# Mutating a minibinder against a fungal GSKIP domain protein

A methionine, with its flexible, sulfur-bearing side chain, sits among leucines and glutamates on the mostly helical site studied here. The target was a GSKIP domain-containing protein from Mucorales, and the binder was an 82-residue helical miniprotein. All structures and binding effects below were predicted by computer, not measured at the bench.

Target sequence: MRKKASLTEELDAITRDYDYGIVPCSATVFVLDEINHLGRLDLTLLEGVMIIVEVNREGYKVTSCSALHNSILAMETSRNISFSLNVVYDSMETLLMSVSPLYCERLERFLLERIFNDPTLSASSSSPASTSDSIPPQQPHPQHNTTA

Starting binder: NEELLELLRIFRRLSRALMAFINKDAERARIYRKALSELLRFILEALSSDEEERPKFIEEAKRRFSEIAEEAEREARRARRR

Each round mutated the running best, initially the starting binder. All mutations were in the binder, and the partner residues named, from E76 upward, belong to the target.

## Round 1: N23L and E51L

Binder N23, in helix 1, grazed target E76 and N80, while loop residue E51 grazed T120. Grafting both leucines onto the running best loosened its predicted grip, and the pair was dropped.

L23 packed on E76, L51 found no steady partner, and binder L47 and R54 lost contacts with R114 and L121. Leucine's side chain cannot hydrogen-bond, which may have suited the polar E76/N80 patch poorly.

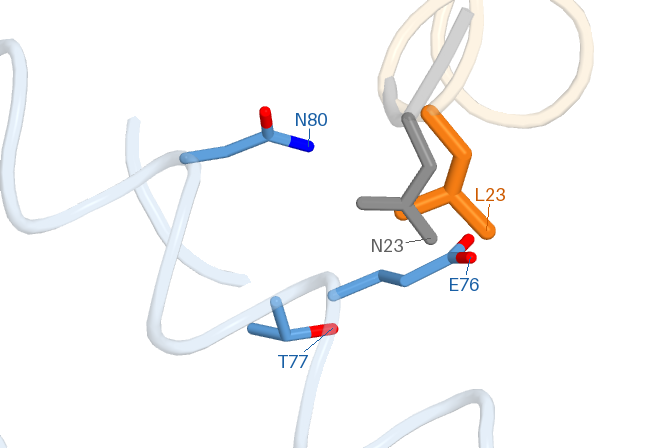
N23L near target E76, T77 and N80, with the old binder laid onto the new pose; in close-ups the old side chain is gray, the new one orange and target residues blue. Here and below, any dashes link polar atoms that lie close in one sampled model; the description keeps to bonds found in a majority of the models.

## Round 2: F11R and I43M

F11, in helix 1, lay against target M97, L107 and E108, and I43, in helix 2, brushed L111. When evaluated, this binder was predicted to bind far more weakly than the running best.

It could not be placed reliably on the target. Pushing a charge against M97 and L107 was the likeliest cause, although I43M was not tested separately.

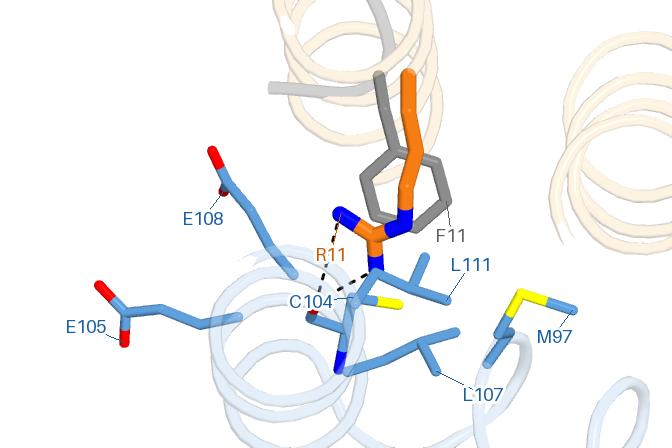
F11R with target M97, C104, L107, E108 and L111.

## Round 3: F11V and R12W

These mutations replaced the ring resting on target M97, L107 and E108 and the adjacent arginine, which also touched E108. For predicted binding, the pair was severely detrimental.

V11 only just reached M97, while W12 spread over C104, E105 and E108. The binder shifted, bringing its L5 onto F116 and its L36 onto M97. Those gains apparently could not offset a smaller side chain at 11 and a lost positive charge at 12.

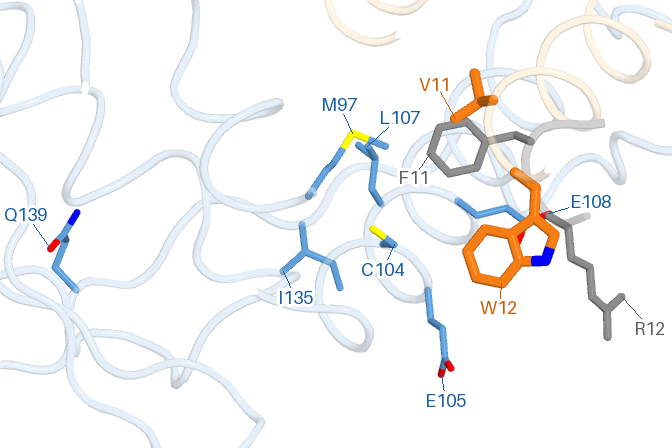
R12W and F11V with target M97, C104, E105, L107 and E108.

## Round 4: L4Y

L4, early in helix 1, rested on target I115. The L4Y variant was modelled as binding less tightly than the running best.

Y4 still touched I115, but the pose moved and binder I43 settled on L111. A bulky aromatic ring may have fitted this spot less well than leucine.

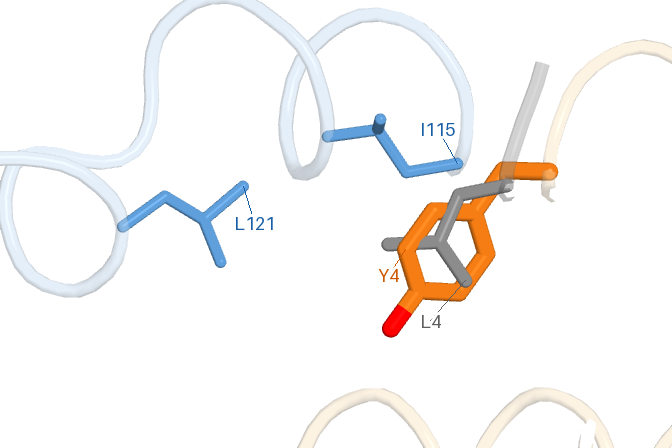
L4Y with target I115 and L121.

## Round 5: R33Q and S48D

In helix 2, R33 leaned on target S98, and S48 had no lasting partner. The variant behaved as an improved binder in the predictions and became the running best.

Q33 reached both Y89 and S98, D48 formed a salt bridge with R114, and binder I43 packed on L111. The new charge pair was a plausible benefit, but the glutamine could have contributed too.

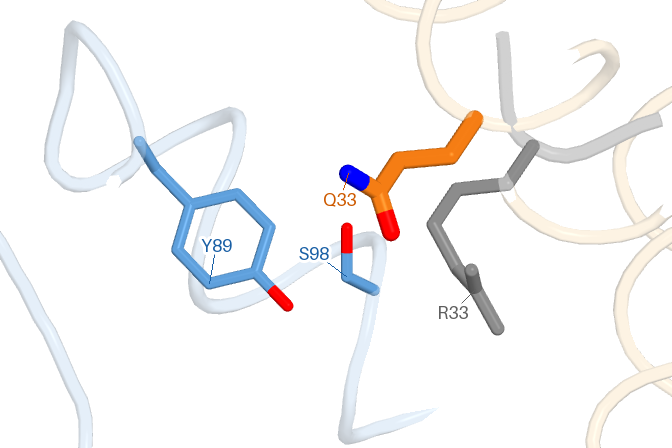
R33Q with target Y89 and S98.

## Round 6: L5I and E51W

L5, in helix 1, skimmed target L112 and I115, and E51 skimmed T120. Grafting in these mutations weakened the computed grip, so neither was kept.

I5 packed on F116, but W51 found nothing to hold. Binder I22 and R54 lost their contacts with N80 and L121, and S37 lost a hydrogen bond to T94. As in round 1, a hydrophobic residue at 51 coincided with R54 leaving L121, hinting that this loop preferred its glutamate.

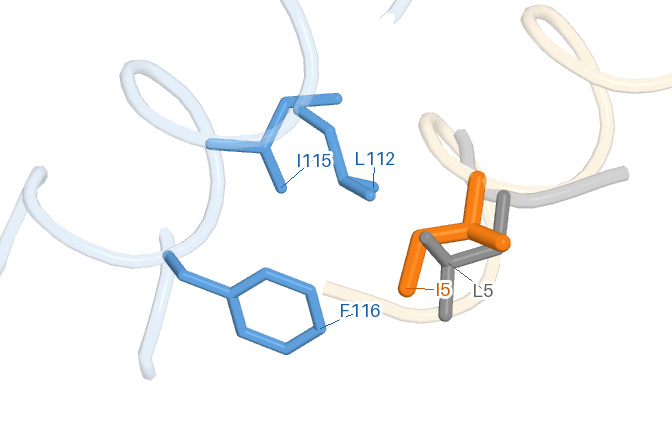
L5I with target L112, I115 and F116.

## Round 7: N1A and L44Q

The binder's terminal N1 lay on target I115 and L121, while L44, in helix 2, lightly touched L111 and R114. On evaluation, this binder was expected to bind about as strongly as the running best, which stayed in place.

The backbone of A1 hydrogen-bonded to S124, and Q44 brushed E93. Binder N23 lost its packing on N80, and R41 lost a salt bridge to D90. Gains and losses at the margins may have cancelled.

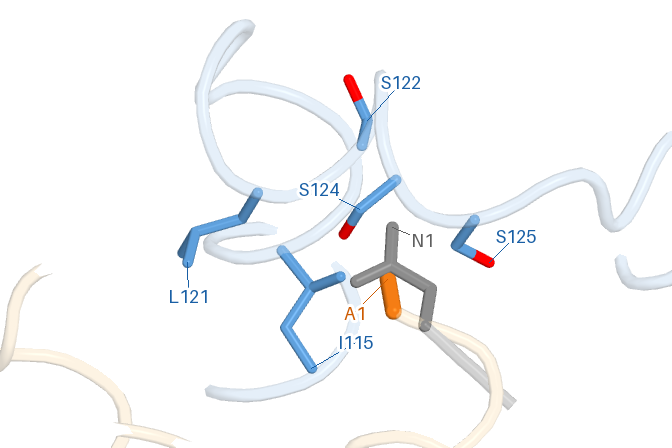
N1A with target I115, L121 and S124.

## Round 8: L4F and I22E

At opposite ends of helix 1, L4 contacted target I115 and L121, and I22 contacted N80. For modelled binding, the combination was detrimental.

F4 retained both partners, whereas E22 made only glancing contact with N80 and P101. The lost packing at 22 could explain this, though position 4 had now fared worse with two different aromatic rings.

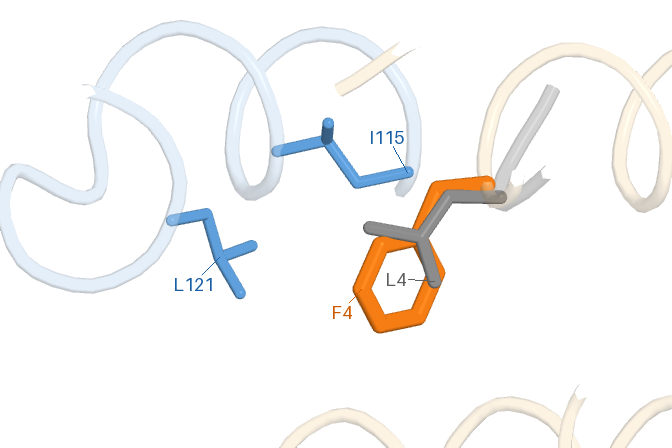
L4F with target I115 and L121.

## Round 9: A26P and L47M

A26, early in helix 2, had no steady contact, while L47, farther along, packed against target R114 and I115. This variant was predicted to bind more tightly, and both mutations were carried forward.

M47 touched L111, R114, I115 and L121, and P26 grazed N80. Binder I22 gained a backbone hydrogen bond to N80 and packing on P101, and N23 moved its packing from N80 to E76. The S37 bond to T94 and the I43 contact with L111 disappeared. Flexible methionine probably filled its hydrophobic niche better, while proline may have steadied the start of the helix; their shares were not separated.

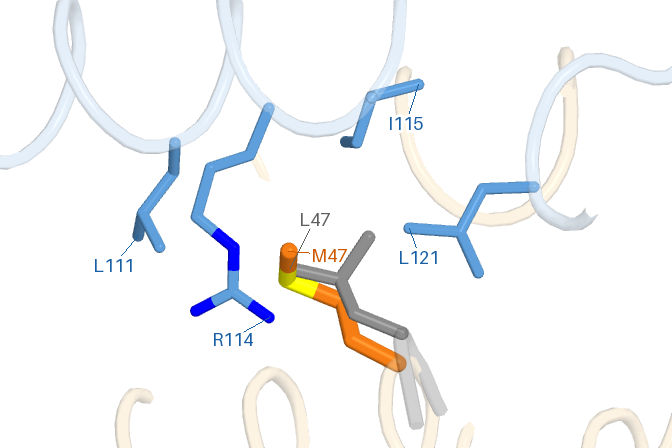
L47M with target L111, R114, I115 and L121.

## Round 10: N1I and F11M

N1 now hovered by target I115, L121, S122 and S124, and F11 sat against M97, C104, L107 and E108. The variant behaved as a badly compromised binder in the model.

I1 packed on I115, F116 and S122, and M11 on M97, L107 and L111. The pose shifted: binder L18 and M19 met S98 and N23 met F83, while L5 left F116 and I22 left N80 and P101. Methionine may have lacked the ring's shape, or the larger terminal residue may have displaced the helix.

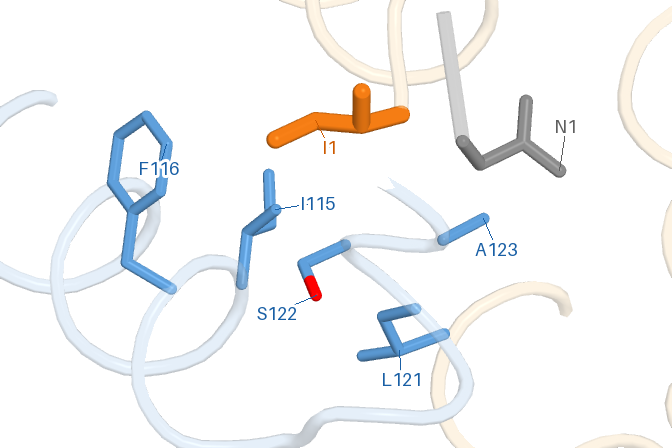
N1I with target I115, F116, L121 and S122.

## Round 11: N1Y and Q33S

N1 made only faint contacts, whereas Q33 hydrogen-bonded to the backbone of target T94 and packed on M97 and S98. Grafting the pair onto the running best greatly loosened its predicted hold.

Y1 covered I115, F116, L121 and S122, and S33 bonded to S98. Binder L18, N23 and L36 gained packing, but L5 and I22 lost the same contacts as in round 10. That repetition suggested that bulk at position 1 disturbed helix 1, though shortening Q33 may also have cost something.

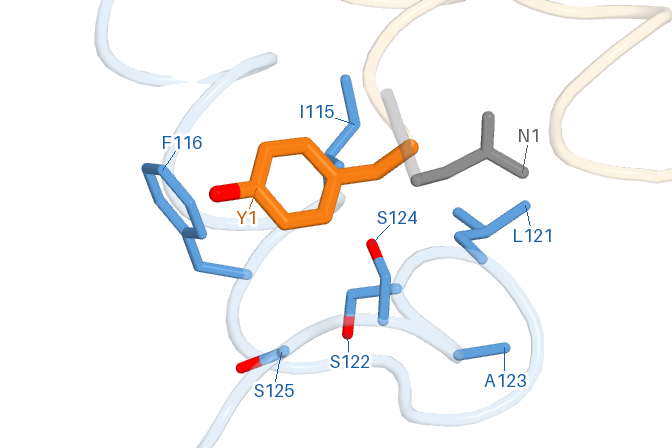
N1Y with target I115, F116, L121 and S122.

## Round 12: N1S and N23P

Besides the lightly engaged N1, this round changed N23, which packed on target E76 and hydrogen-bonded to N80. Once evaluated, the binder was predicted to bind more weakly than the running best.

S1 made a backbone-to-backbone hydrogen bond with L121. P23 stayed on E76 without bonding to N80. Like leucine earlier, proline removed the side-chain amide, which was a likely liability.

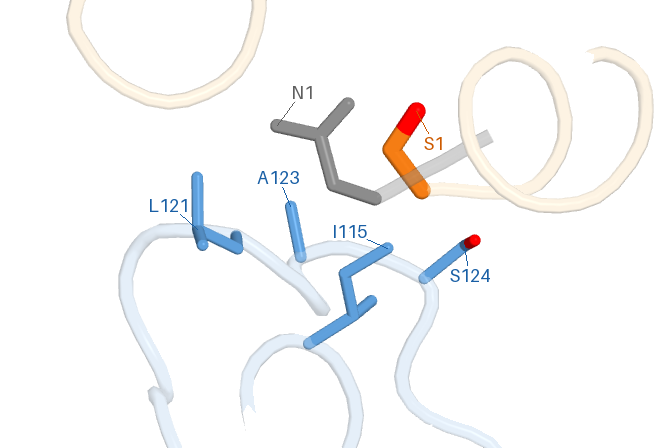
N1S with target I115, L121, A123 and S124.

## Round 13: F11M and L36H

F11 occupied its patch of target M97, C104, L107 and E108, and L36, in helix 2, just reached M97 and C104. For computed binding, these mutations were strongly detrimental.

No trustworthy pose emerged. Losing the ring while adding a polar histidine nearby probably undermined the hydrophobic center.

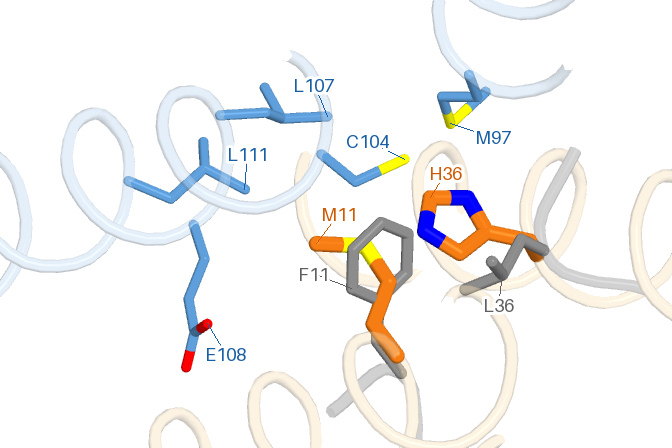
F11M and L36H with target M97, C104, L107, E108 and L111.

## Round 14: F11D and S37N

F11 had the same four partners, and S37, in helix 2, brushed target T94 and M97. This variant was expected to bind far less tightly than the running best.

Its placement was again uncertain. Aspartate would have put a negative charge beside hydrophobic residues and acidic E108, a likelier problem than the mild change at 37.

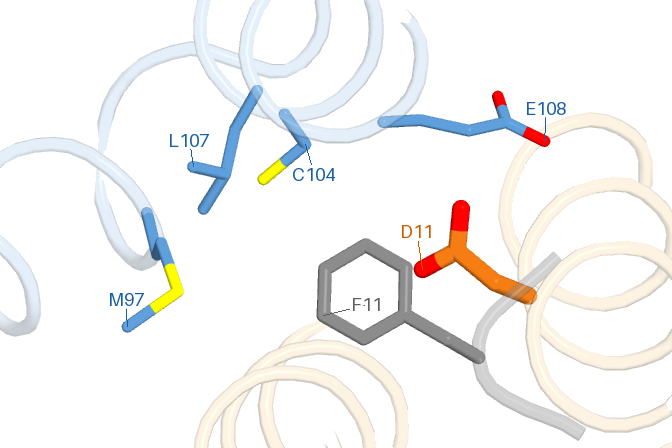
F11D with target M97, C104, L107 and E108.

## Round 15: E2D and R12Y

In helix 1, E2 had no stable target contact, while R12 packed on E108 and formed a salt bridge with it. In the predictions, the variant behaved as a much poorer binder.

D2 remained unengaged, and Y12 touched E108 without the charge pairing. Together with round 3, this suggested that aromatic packing could not substitute for arginine's charge.

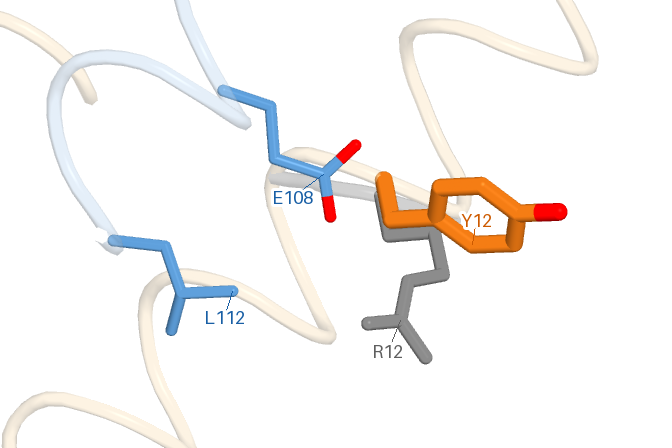
R12Y with target E108 and L112.

## Round 16: L36F

L36 made slight contact with target M97 and C104. Grafting phenylalanine here sharply loosened the modelled grip.

F36 packed on both residues, so the contacts alone did not explain the decline. The rigid ring may have crowded the space near binder F11.

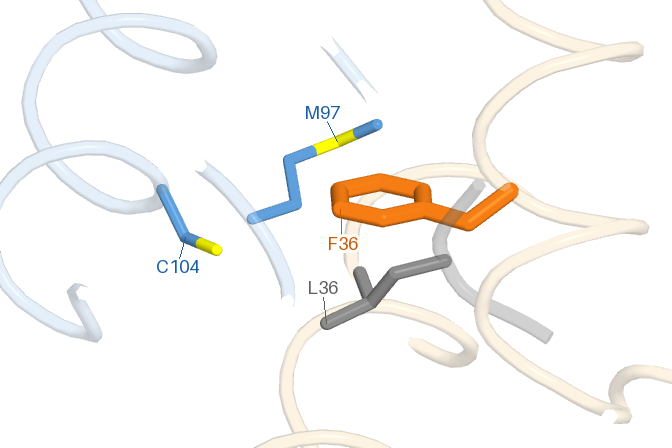
L36F with target M97 and C104.

## Round 17: L8E

L8, in helix 1, nestled against target L111, L112 and I115. When evaluated, L8E was computed to bind much more weakly than the running best.

E8 kept only the packing on L112 and sat close to the like-charged E108. Binder L5 gained contact with I115, and L40 and I43 with L111. Charge repulsion and lost hydrophobic cover probably outweighed these gains.

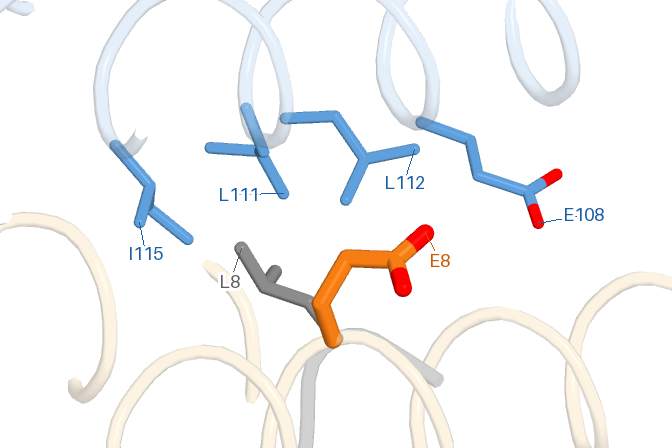
L8E with target E108, L111, L112 and I115.

## Round 18: L18I

L18, in helix 1, only skirted target M97 and C104. For predicted binding, L18I was beneficial, and it was kept.

I18 itself had no steady target contact, but binder L36 now packed on M97 and C104. The effect was probably indirect, with isoleucine's different branching letting L36 settle against the target.

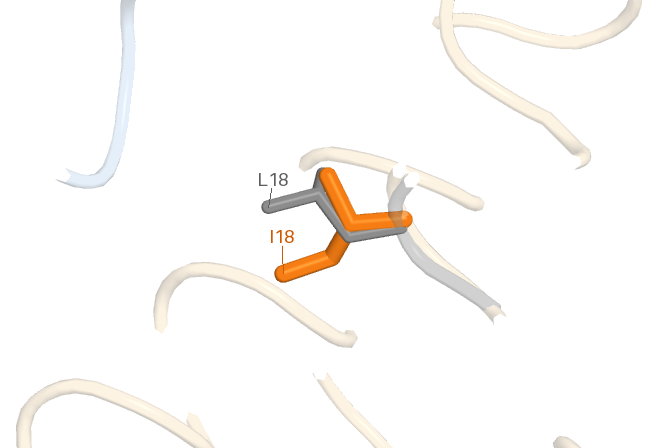
L18I, with the old binder laid onto the new pose and no target residue close enough to draw.

## What this target wants from a binder

The best design overall carried L18I, A26P, R33Q, L47M and S48D. It was predicted to bind far better than the starting binder, with a confidently modelled interface.

Final binder: NEELLELLRIFRRLSRAIMAFINKDPERARIYQKALSELLRFILEAMDSDEEERPKFIEEAKRRFSEIAEEAEREARRARRR

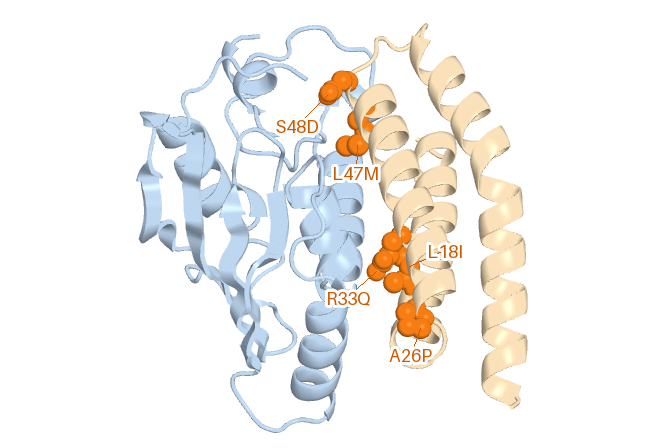
The final complex, with the target pale blue, the binder pale orange and side chains that differ from the start as orange spheres.

The predictions favored a well-fitted hydrophobic center, with binder F11 on target M97 and L107, and L8 on L111, L112 and I115. Every variant lacking F11 fared far worse, although each carried a second mutation. Around that center they favored aliphatic side chains: L4 on I115, L36 on M97 and C104, and M47 on L111, R114 and L121, with isoleucine at 18 in apparent support. Binder L5, M19 and L40 completed the packing.

At the polar sites, the predictions favored R12 opposite E108, N23 bonding to E76 and N80, and Q33 at S98. R41 paired with D90, while the D48 salt bridge from round 5 was not among the final contacts.

They disfavored charges at 8 or 11 and aromatic rings at 4, 12 or 36. Less certainly, they also disfavored bulk at 1 and hydrophobic residues at 51. Extra contacts often accompanied poorer predicted binding, so fit and matching charge appeared to matter more than added surface.